# Minibinder variants against a Fusobacterium Hint domain-containing protein

Target, a Hint domain-containing protein from Fusobacterium: MCLEENTRIFMADGSQKPIREIRIGEEVMSDSGKTQRVMNVWQGREEHMMCIELKNGSKITLTKNHPVKTVSEVKKADEINEDDEILVAYGEKYKIASISCIEYNGRVYNLDISGNFMIAEGIAVGDFGIQNRR

Starting minibinder: DEENEEVIKALIKVFDNFVKFLYEDRGVDDPEEIEKKYEKFEKALILVRERLKKGDSPERIKEVGYAYIFKLVFGNEDVEDLEKELN

Backbone model:
Amino acid sequence: MCLEENTRIFMADGSQKPIREIRIGEEVMSDSGKTQRVMNVWQGREEHMMCIELKNGSKITLTKNHPVKTVSEVKKADEINEDDEILVAYGEKYKIASISCIEYNGRVYNLDISGNFMIAEGIAVGDFGIQNRR
Amino acid sequence: DEENEEVIKALIKVFDNFVKFLYEDRGVDDPEEIEKKYEKFEKALILVRERLKKGDSPERIKEVGYAYIFKLVFGNEDVEDLEKELN
């Protein structure tokens, strides 16, 4: 479960930072609006990724298994369909414009945070550890 | 006091950056919608200032307030719902 290296993460001070530039100890926004500390940074490589584009032009590129918060429920990226709406910036809802699989061949990143969700490109997405929490 | 004004400044900065992220950075030109967002945000700031004046701590506002203020502005939440969340 990883994001494209240039994915912009909402920081606690309101700025956005490419995920590749985030370091342990920095604070990022959560899906609840509370700030949370980055506990670890995970790096990998992927050859293929999914790109989800919303009707407002928002775009996120992530692995097929990455949890994404939709209006109805949390779904893996490959389970999202054109009928879903995505929550952006804590309450705005946008329909899907396109879903595609792309060749990427690059570095990918995720974070471990104290919560379960971070804000990436305005969209609430799961952290690396969410798959292992009980 | 000084801590209260720092929270207000931080909220303004965060909100400006969100609007920039959603519209300017994406090339979305919708000045009427942006103006509506700022009008709602100004109303939310009045609520925040009243809460601080009543003794809510800057830390409580920071801890729970960003997303709830943004829910008022970017969602369809009413002021009553936001006040309930802050209480």
């Amino acid at each position: 479960m990883c994001l494209e290296e240039n994915t912009r993460i909402f920081m606690a001070d309101g700025s956005q930072k490419p995920i590749r530039e985030i370091r342990i100890g920095e604070e990022v926004m959560s899906d609840s609006g509370k700030t949370q500390r980055v506990m670890n940074v995970w790096q990998g490589r992927e050859e293929h990724m999914m790109c989800i584009e919303l009707k407002n032009g928002s775009k996120i590129t992530l692995t097929k298994n990455h949890p994404v918060k939709t209006v109805s429920e949390v779904k893996k990226a490959d389970e999202i369909n054109e009928d879903d709406e995505i929550l952006v910036a804590y309450g705005e809802k946008y329909k899907i414009a396109s879903i595609s699989c792309i060749e990427y061949n690059g570095r990918v990143y995720n974070l471990d945070i104290s919560g379960n969700f971070m804000i990436a490109e305005g969209i609430a997405v799961g952290d690396f550890g969410i798959q292992n929490r009980r | 006091d000084e801590e209260n004004e720092e929270v207000i400044k931080a909220l303004i900065k965060v909100f400006d950056n969100f609007v920039k992220f959603l519209y300017e950075d994406r090339g979305v030109d919708d000045p009427e919608e942006i103006e509506k967002k700022y009008e709602k945000f100004e109303k939310a700031l009045i609520l925040v200032r009243e809460r601080l004046k009543k003794g809510d701590s800057p830390e409580r506002i920071k801890e729970v307030g960003y997303a709830y203020i943004f829910k008022l502005v970017f969602g369809n939440e009413d002021v009553e719902d936001l006040e309930k969340e802050l209480n």

All structures and binding changes described here were predicted by computation, not measured.

1. F74V shortened a helix 3 residue of the binder whose ring lay against target E92. The modelled interaction got weaker, and the starting sequence remained the working design. The variant could not be placed reliably on the target, perhaps because valine lacked the reach to cover the same surface.

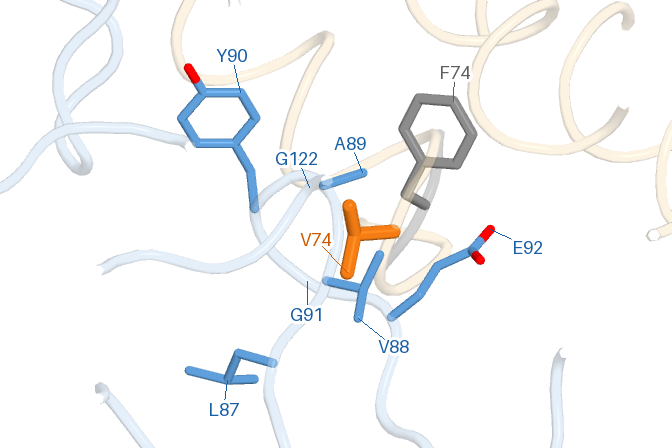
F74V overlaid on the earlier pose near target A89, Y90 and E92, with the old side chain gray, the new one orange and target residues blue. Throughout, dashed lines are the polar contacts of just the one model drawn; the discussion ignores those that don't recur across predictions.

2. Y23L/E63Y changed binder Y23, a helix 1 residue with no consistent target contact, and E63 in helix 3, which rested against target K34. The predicted interaction became much weaker, with no dependable binding geometry. Losing an acid beside the target lysine may have mattered, but neither mutation was tested alone.

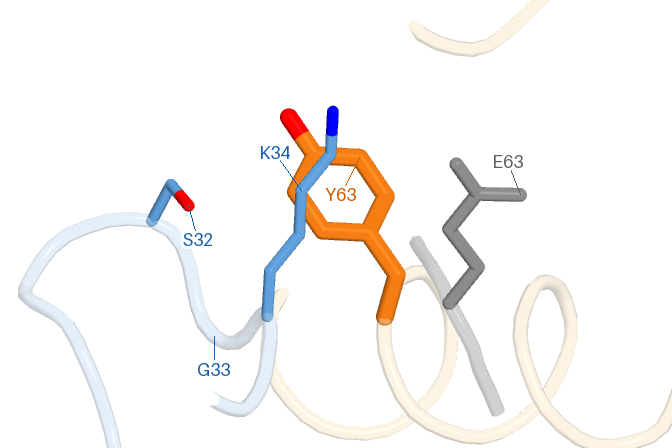
E63Y overlaid on the earlier pose, beside target S32, G33 and K34.

3. K62I put a branched hydrocarbon in place of a helix 3 lysine that made no regular contact with the target. Modelled binding weakened, and the binder's placement became uncertain. The contacts did not explain this result.

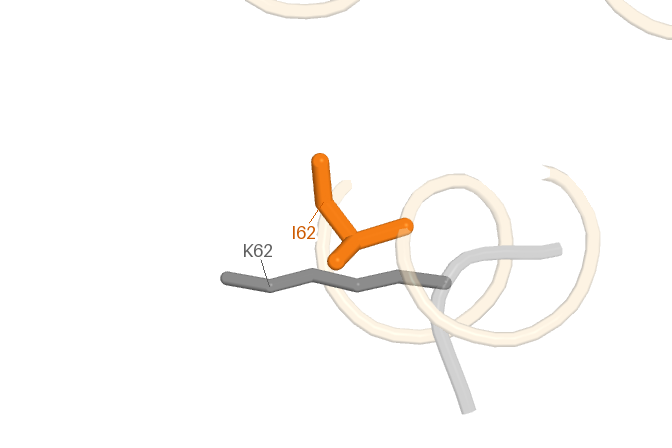
K62I, with no target residue close enough to be drawn.

4. F21Y/F74K altered two binder rings: F21 in helix 1, which touched target R8, F10, Q16, E121 and G122, and F74, next to target E92. The pair gave a weaker modelled interaction and was dropped. No reliable complex emerged. A charged chain may have been a poor substitute for the ring at 74, though this variant alone could not separate the mutations.

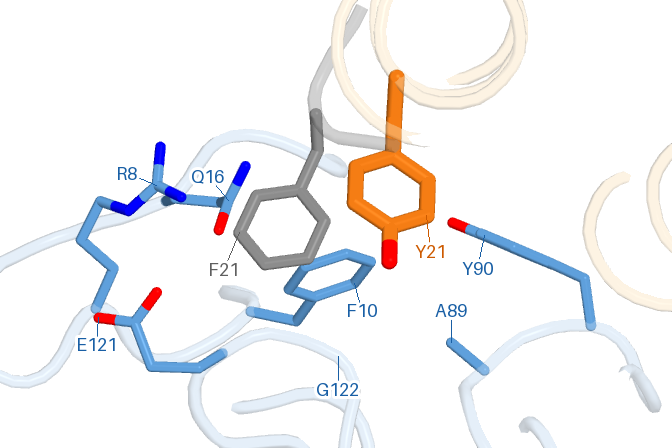
F21Y from the double mutation, among target R8, F10, Q16, Y90 and E121.

5. F21Y alone added a hydroxyl to the same helix 1 ring, beside target R8, F10, Q16, E121 and G122. The modelled interaction got stronger, and this variant became the working design. Y21 lay against target F10 and Q16, while binder F70 gained contact with target I119 and binder F74 with target F10 and A89. A ring with a polar tip plausibly suited the mixed aromatic and amide surface and helped helix 3 settle. The result also pointed to F74K as the liability in variant 4.

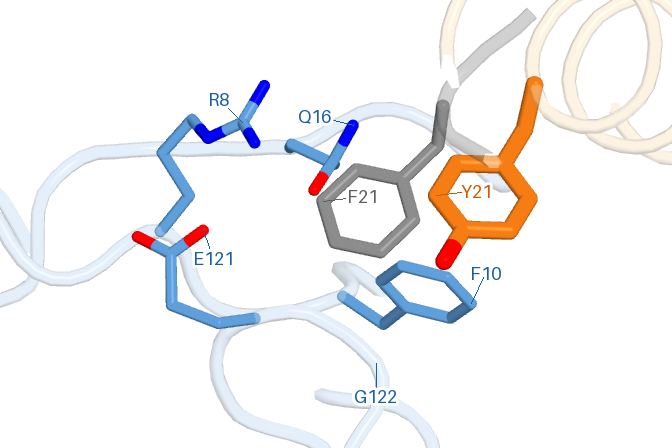
F21Y with target R8, F10, Q16, E121 and G122.

6. F70N placed a small amide in helix 3, where the binder's phenylalanine had nestled among target M29, D31, S32, G33, A89, Y90 and I119. Predicted binding was far weaker, so F70 stayed. The variant had no trustworthy placement, probably because asparagine was too small and polar to fill this partly hydrophobic site.

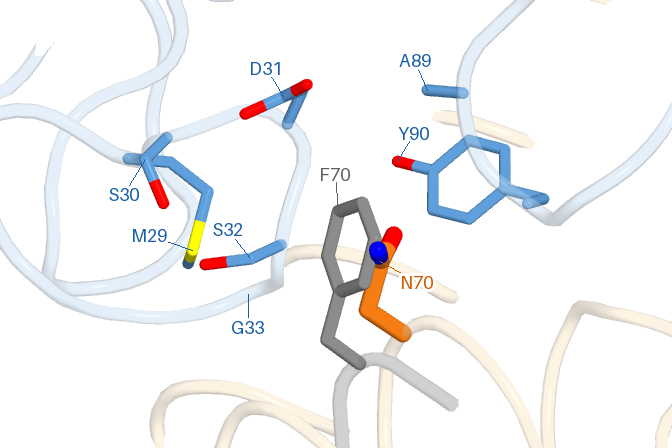
F70N with target M29, D31, S32, G33, A89 and Y90.

7. K71E reversed the charge of a helix 3 residue that lay along target Y90. This weakened the modelled interaction and was not kept. The new glutamate sat close to target E92, making repulsion between the two acids a likely cause.

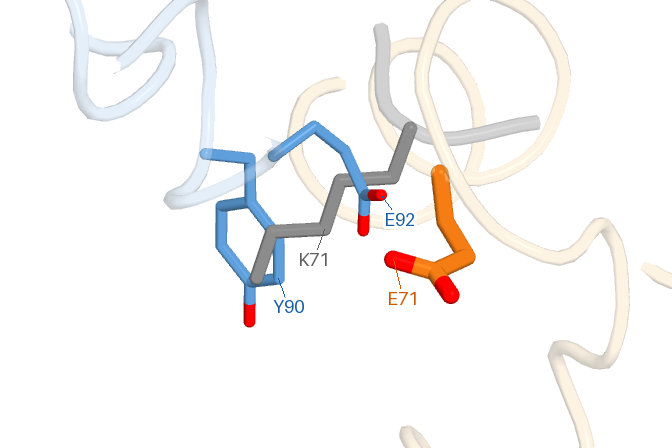
K71E near target Y90 and E92, with the old binder overlaid on the new pose.

8. F74R introduced arginine where the binder's ring now touched target F10 and A89. A much weaker interaction was predicted, and no clear binding arrangement remained. Those nonpolar partners presumably offered little compensation for taking a charged group out of water, consistent with the earlier lysine result.

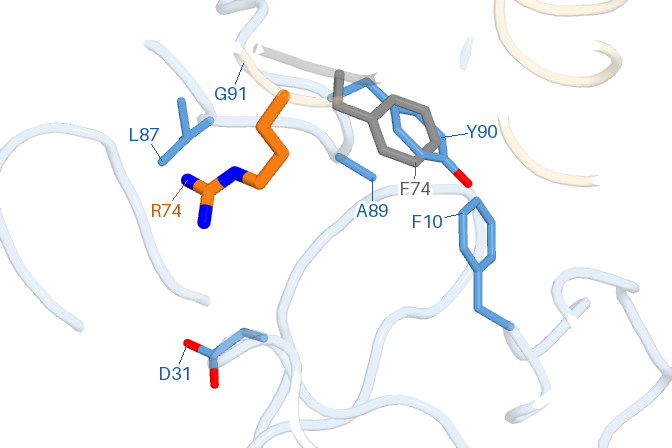
F74R with target F10, D31, A89 and Y90.

9. N17Y/Y21I changed two helix 1 residues. Binder N17 had hydrogen-bonded to the backbone of target D13 and touched G14, while Y21 had covered target F10 and Q16. The modelled interaction weakened sharply, leaving the complex poorly defined. Loss of the amide's hydrogen bond, loss of the ring at 21, or both could have been responsible.

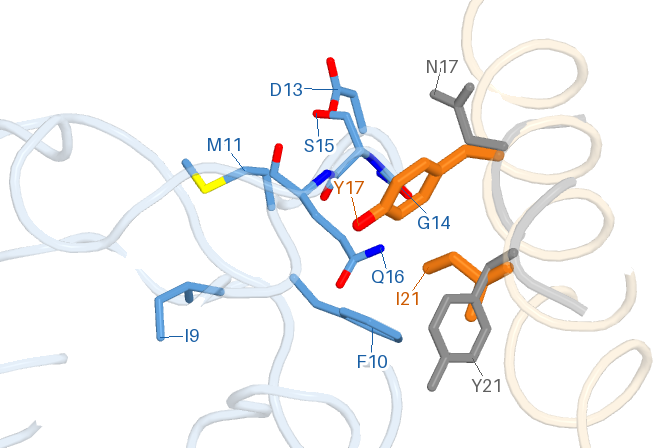
N17Y/Y21I overlaid on the earlier pose, near target F10, D13, G14 and Q16.

10. F70K put lysine into the helix 3 position surrounded by target M29, the D31 to G33 loop, A89, Y90 and I119. The interaction came out weaker in the model, without a reliable placement. The loss was smaller than with asparagine, possibly because lysine's longer chain offered some nonpolar surface or its charge suited target D31. Neither matched the ring.

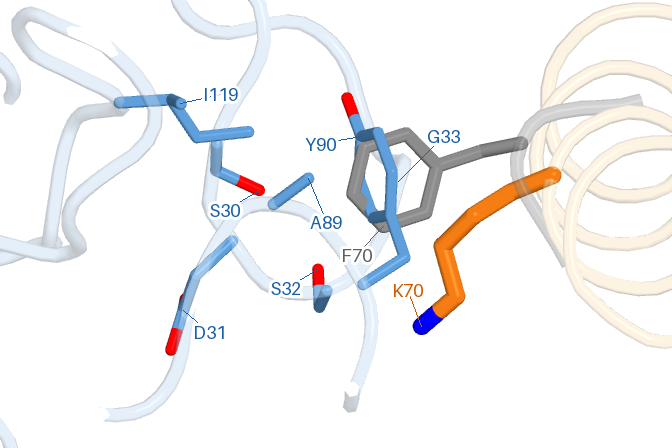
F70K with target D31, S32, G33, A89, Y90 and I119.

11. N17L exchanged the binder amide that bonded to the target D13 backbone and rested on G14 for a hydrocarbon of similar size. Modelled binding became far weaker, and the binder's position was unresolved. Leucine's side chain cannot form hydrogen bonds, so this single mutation suggested that the polar link to the target loop was an important anchor.

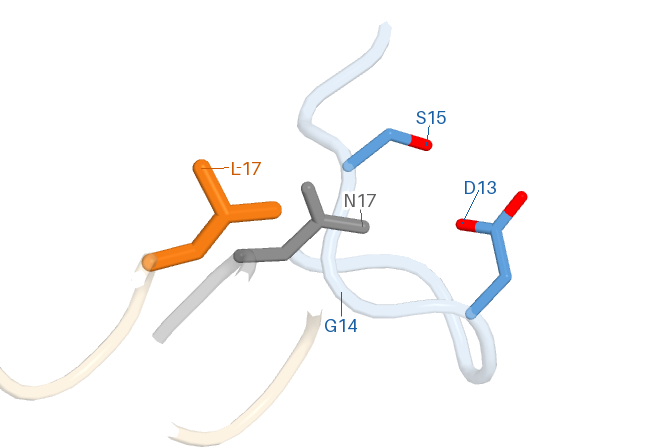
N17L beside target D13, G14 and S15.

12. V14Y/R26E enlarged binder V14, which touched target D13, and reversed the charge of R26, also in helix 1, which formed a salt bridge with target E92 in the working design. Together they made the predicted interaction much weaker. New contacts could not be assigned with confidence. Crowding at the D13 loop and repulsion from E92 were both plausible, but could not be told apart.

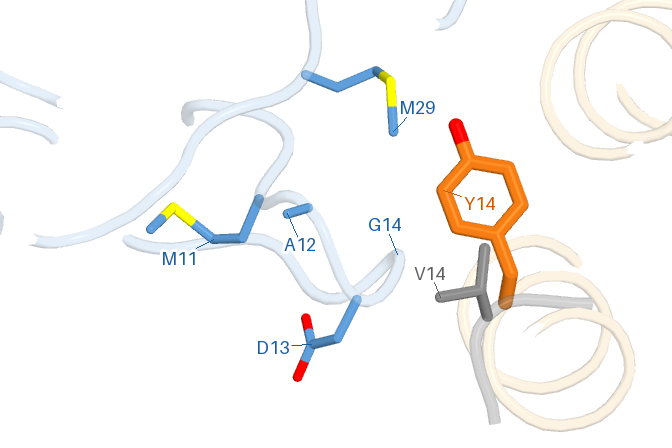
V14Y with target A12, D13, G14 and M29.

13. F74H put a smaller, more polar ring at the binder position facing target F10 and A89. The result was a weaker modelled interaction, and F74 was retained. Histidine only grazed target F10, A89 and E92. Binder N17 gained contact with target S15, while binder F70 picked up target F10 but lost M29, S32 and G33. Poorer nonpolar packing at 74 may therefore have shifted the neighbouring ring too.

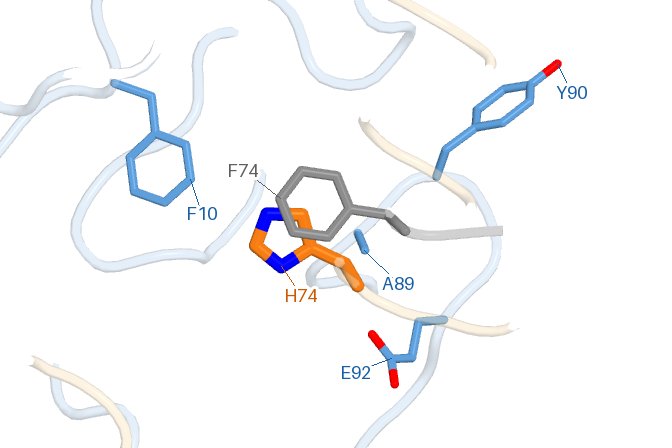
F74H with target F10, A89, Y90 and E92.

14. F18L/R26L placed two leucines in helix 1, replacing a ring that touched target F10, G14 and M29 and the arginine paired with target E92. The modelled interaction was essentially unchanged, and the working design stayed as it was. L18 still reached target F10 and G14, whereas L26 merely brushed N56 and S58. Binder D25 lost its hydrogen bond to target Q16, and binder Y66 and F70 lost contact with target T35 and D31, respectively. In this combination, neither the ring at 18 nor the salt bridge appeared essential.

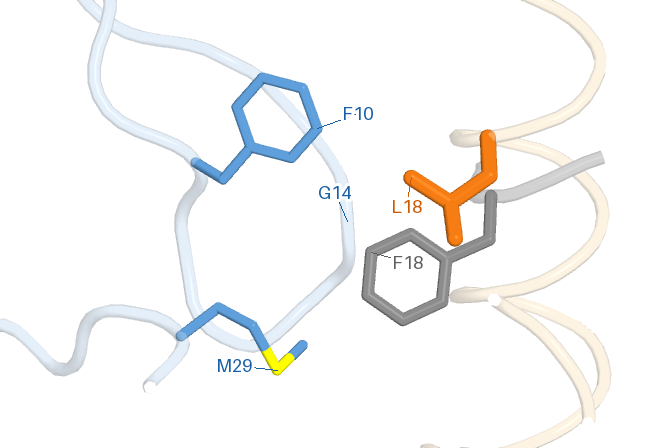
F18L with target F10, G14 and M29.

15. Y21V cut the binder tyrosine lying on target F10 and Q16 down to a short, branched side chain. Predicted binding weakened, and no dependable complex was found. Valine probably could not span the surface that the flat ring had covered.

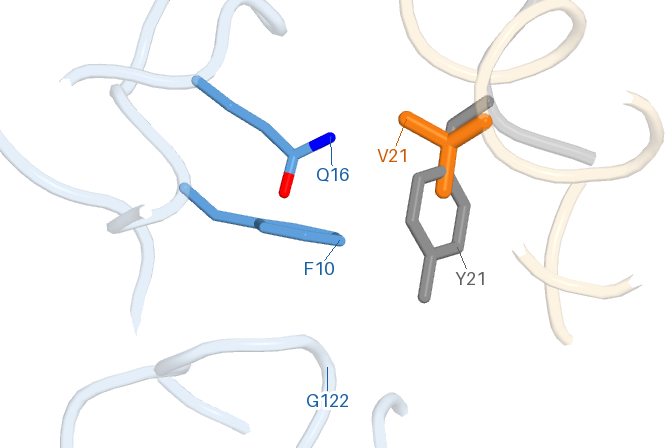
Y21V with target F10, Q16 and G122.

16. Y21R/K71M replaced that same tyrosine, beside target F10 and Q16, and the helix 3 lysine resting on target Y90. The model gave a far weaker interaction with no settled geometry. Losing the ring at 21 would fit the earlier results there, although removing a positive charge near target E92 could also have contributed.

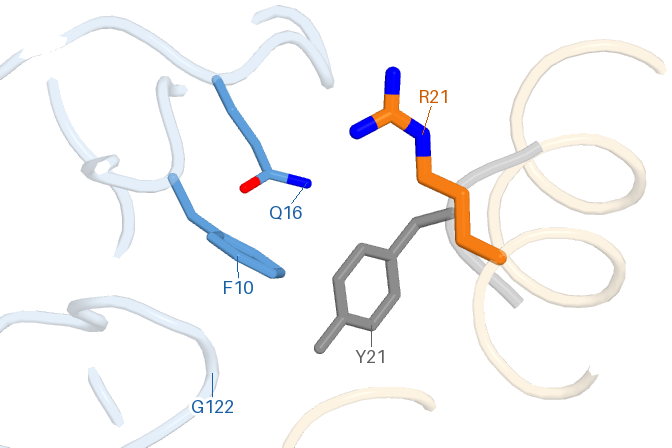
Y21R with target F10, Q16 and G122.

17. F18Y/F74L added a hydroxyl to binder F18, which touched target F10, G14 and M29, and substituted leucine for the ring against target F10 and A89. Modelled binding held about level, and neither mutation was carried forward. Y18 kept target F10 and G14, while L74 made only glancing contact with F10, A89, Y90 and E92. Binder Y66 gained target A12, binder F70 traded target A89 for F10, and binder K13 stopped packing against target D13. Leucine, larger than valine and less polar than histidine, may have been adequate at 74, though compensation by Y18 could not be excluded.

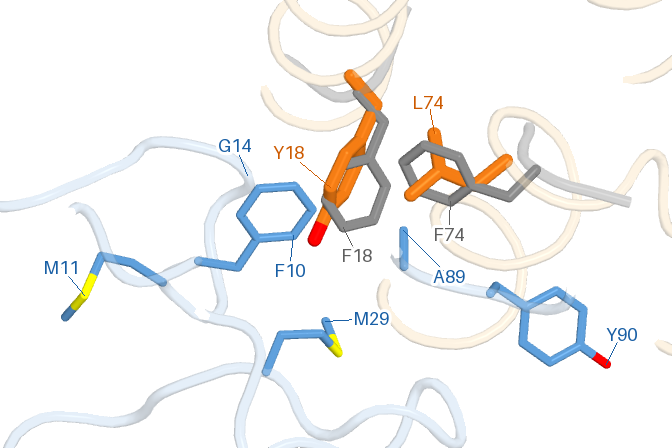
F18Y/F74L with target F10, G14, M29, A89 and Y90.

18. E39K/Y66R reversed the charge of a helix 2 residue with no consistent target contact and replaced the helix 3 tyrosine that leaned on target T35. The modelled interaction got much stronger, and both mutations entered the working design. R66 kept the packing against T35 and added a hydrogen bond to it, while K39 still had no regular partner. Binder N17 also gained target S15, and binder F74 gained target Y90. Arginine's flexible reach and hydrogen-bond donors offered a plausible explanation, but an indirect contribution from K39 remained possible.

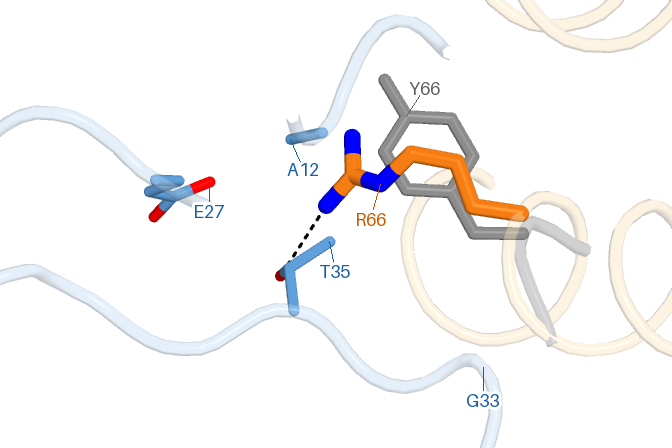
Y66R with target A12, E27, G33 and T35.

19. E77M replaced a binder loop glutamate that lightly brushed target Y90. The predicted interaction weakened, so E77 was kept. Methionine found no lasting target contact, and binder F74 lost its contact with Y90. The loop change may have disturbed the nearby packing while supplying none of its own.

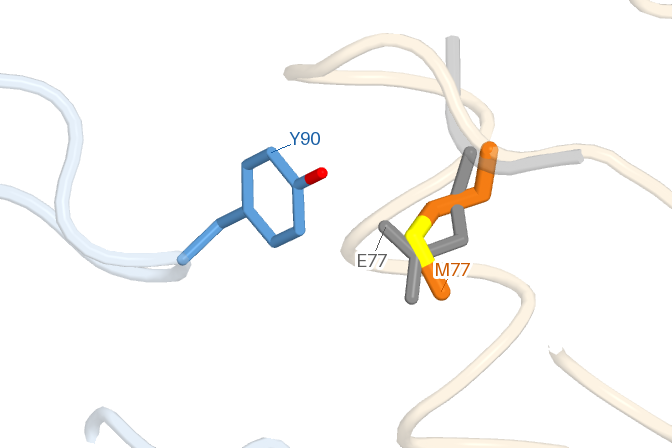
E77M near target Y90, with the old binder overlaid on the new pose.

The best design overall was variant 18, carrying F21Y/E39K/Y66R. Its interface was confidently predicted, and its modelled interaction was far stronger than that of the starting design.

Final sequence: DEENEEVIKALIKVFDNFVKYLYEDRGVDDPEEIEKKYKKFEKALILVRERLKKGDSPERIKEVGRAYIFKLVFGNEDVEDLEKELN

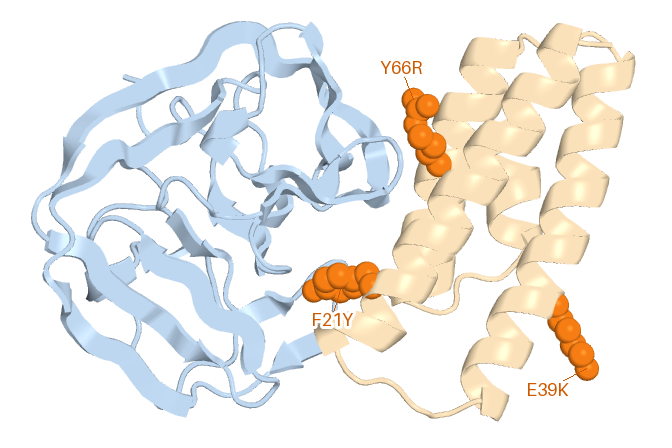
The whole final complex, with the target pale blue, the binder pale orange and the F21Y/E39K/Y66R side chains as orange spheres.

The predictions favored a binder whose helices 1 and 3 gathered large, mostly nonpolar side chains around target F10, M29, A89 and Y90. Phenylalanine did best at binder position 70, where it also reached the target's D31 to G33 loop and I119. Tyrosine was preferred at 21, against target F10 and Q16. Position 74 suited phenylalanine, with leucine tolerated in one double mutation, and position 18 accepted leucine or tyrosine in the pairs tested.

Around this core, the predictions favored polar links: asparagine at 17 to bond to the target D13 backbone, and arginine at 66 to bond to target T35, the latter tested only alongside K39. The final model also paired binder K13 with target D13 and binder D25 with target R8 in salt bridges, and set binder V14 against target D13 and binder K71 against target Y90. Changes to avoid, by these predictions, were polar or charged residues at 70 and 74, loss of the ring at 21, a hydrophobic replacement at 17, and an acid at 71 near target E92. Hydrophobic substitutions at the peripheral positions 62 and 77 were also disfavored.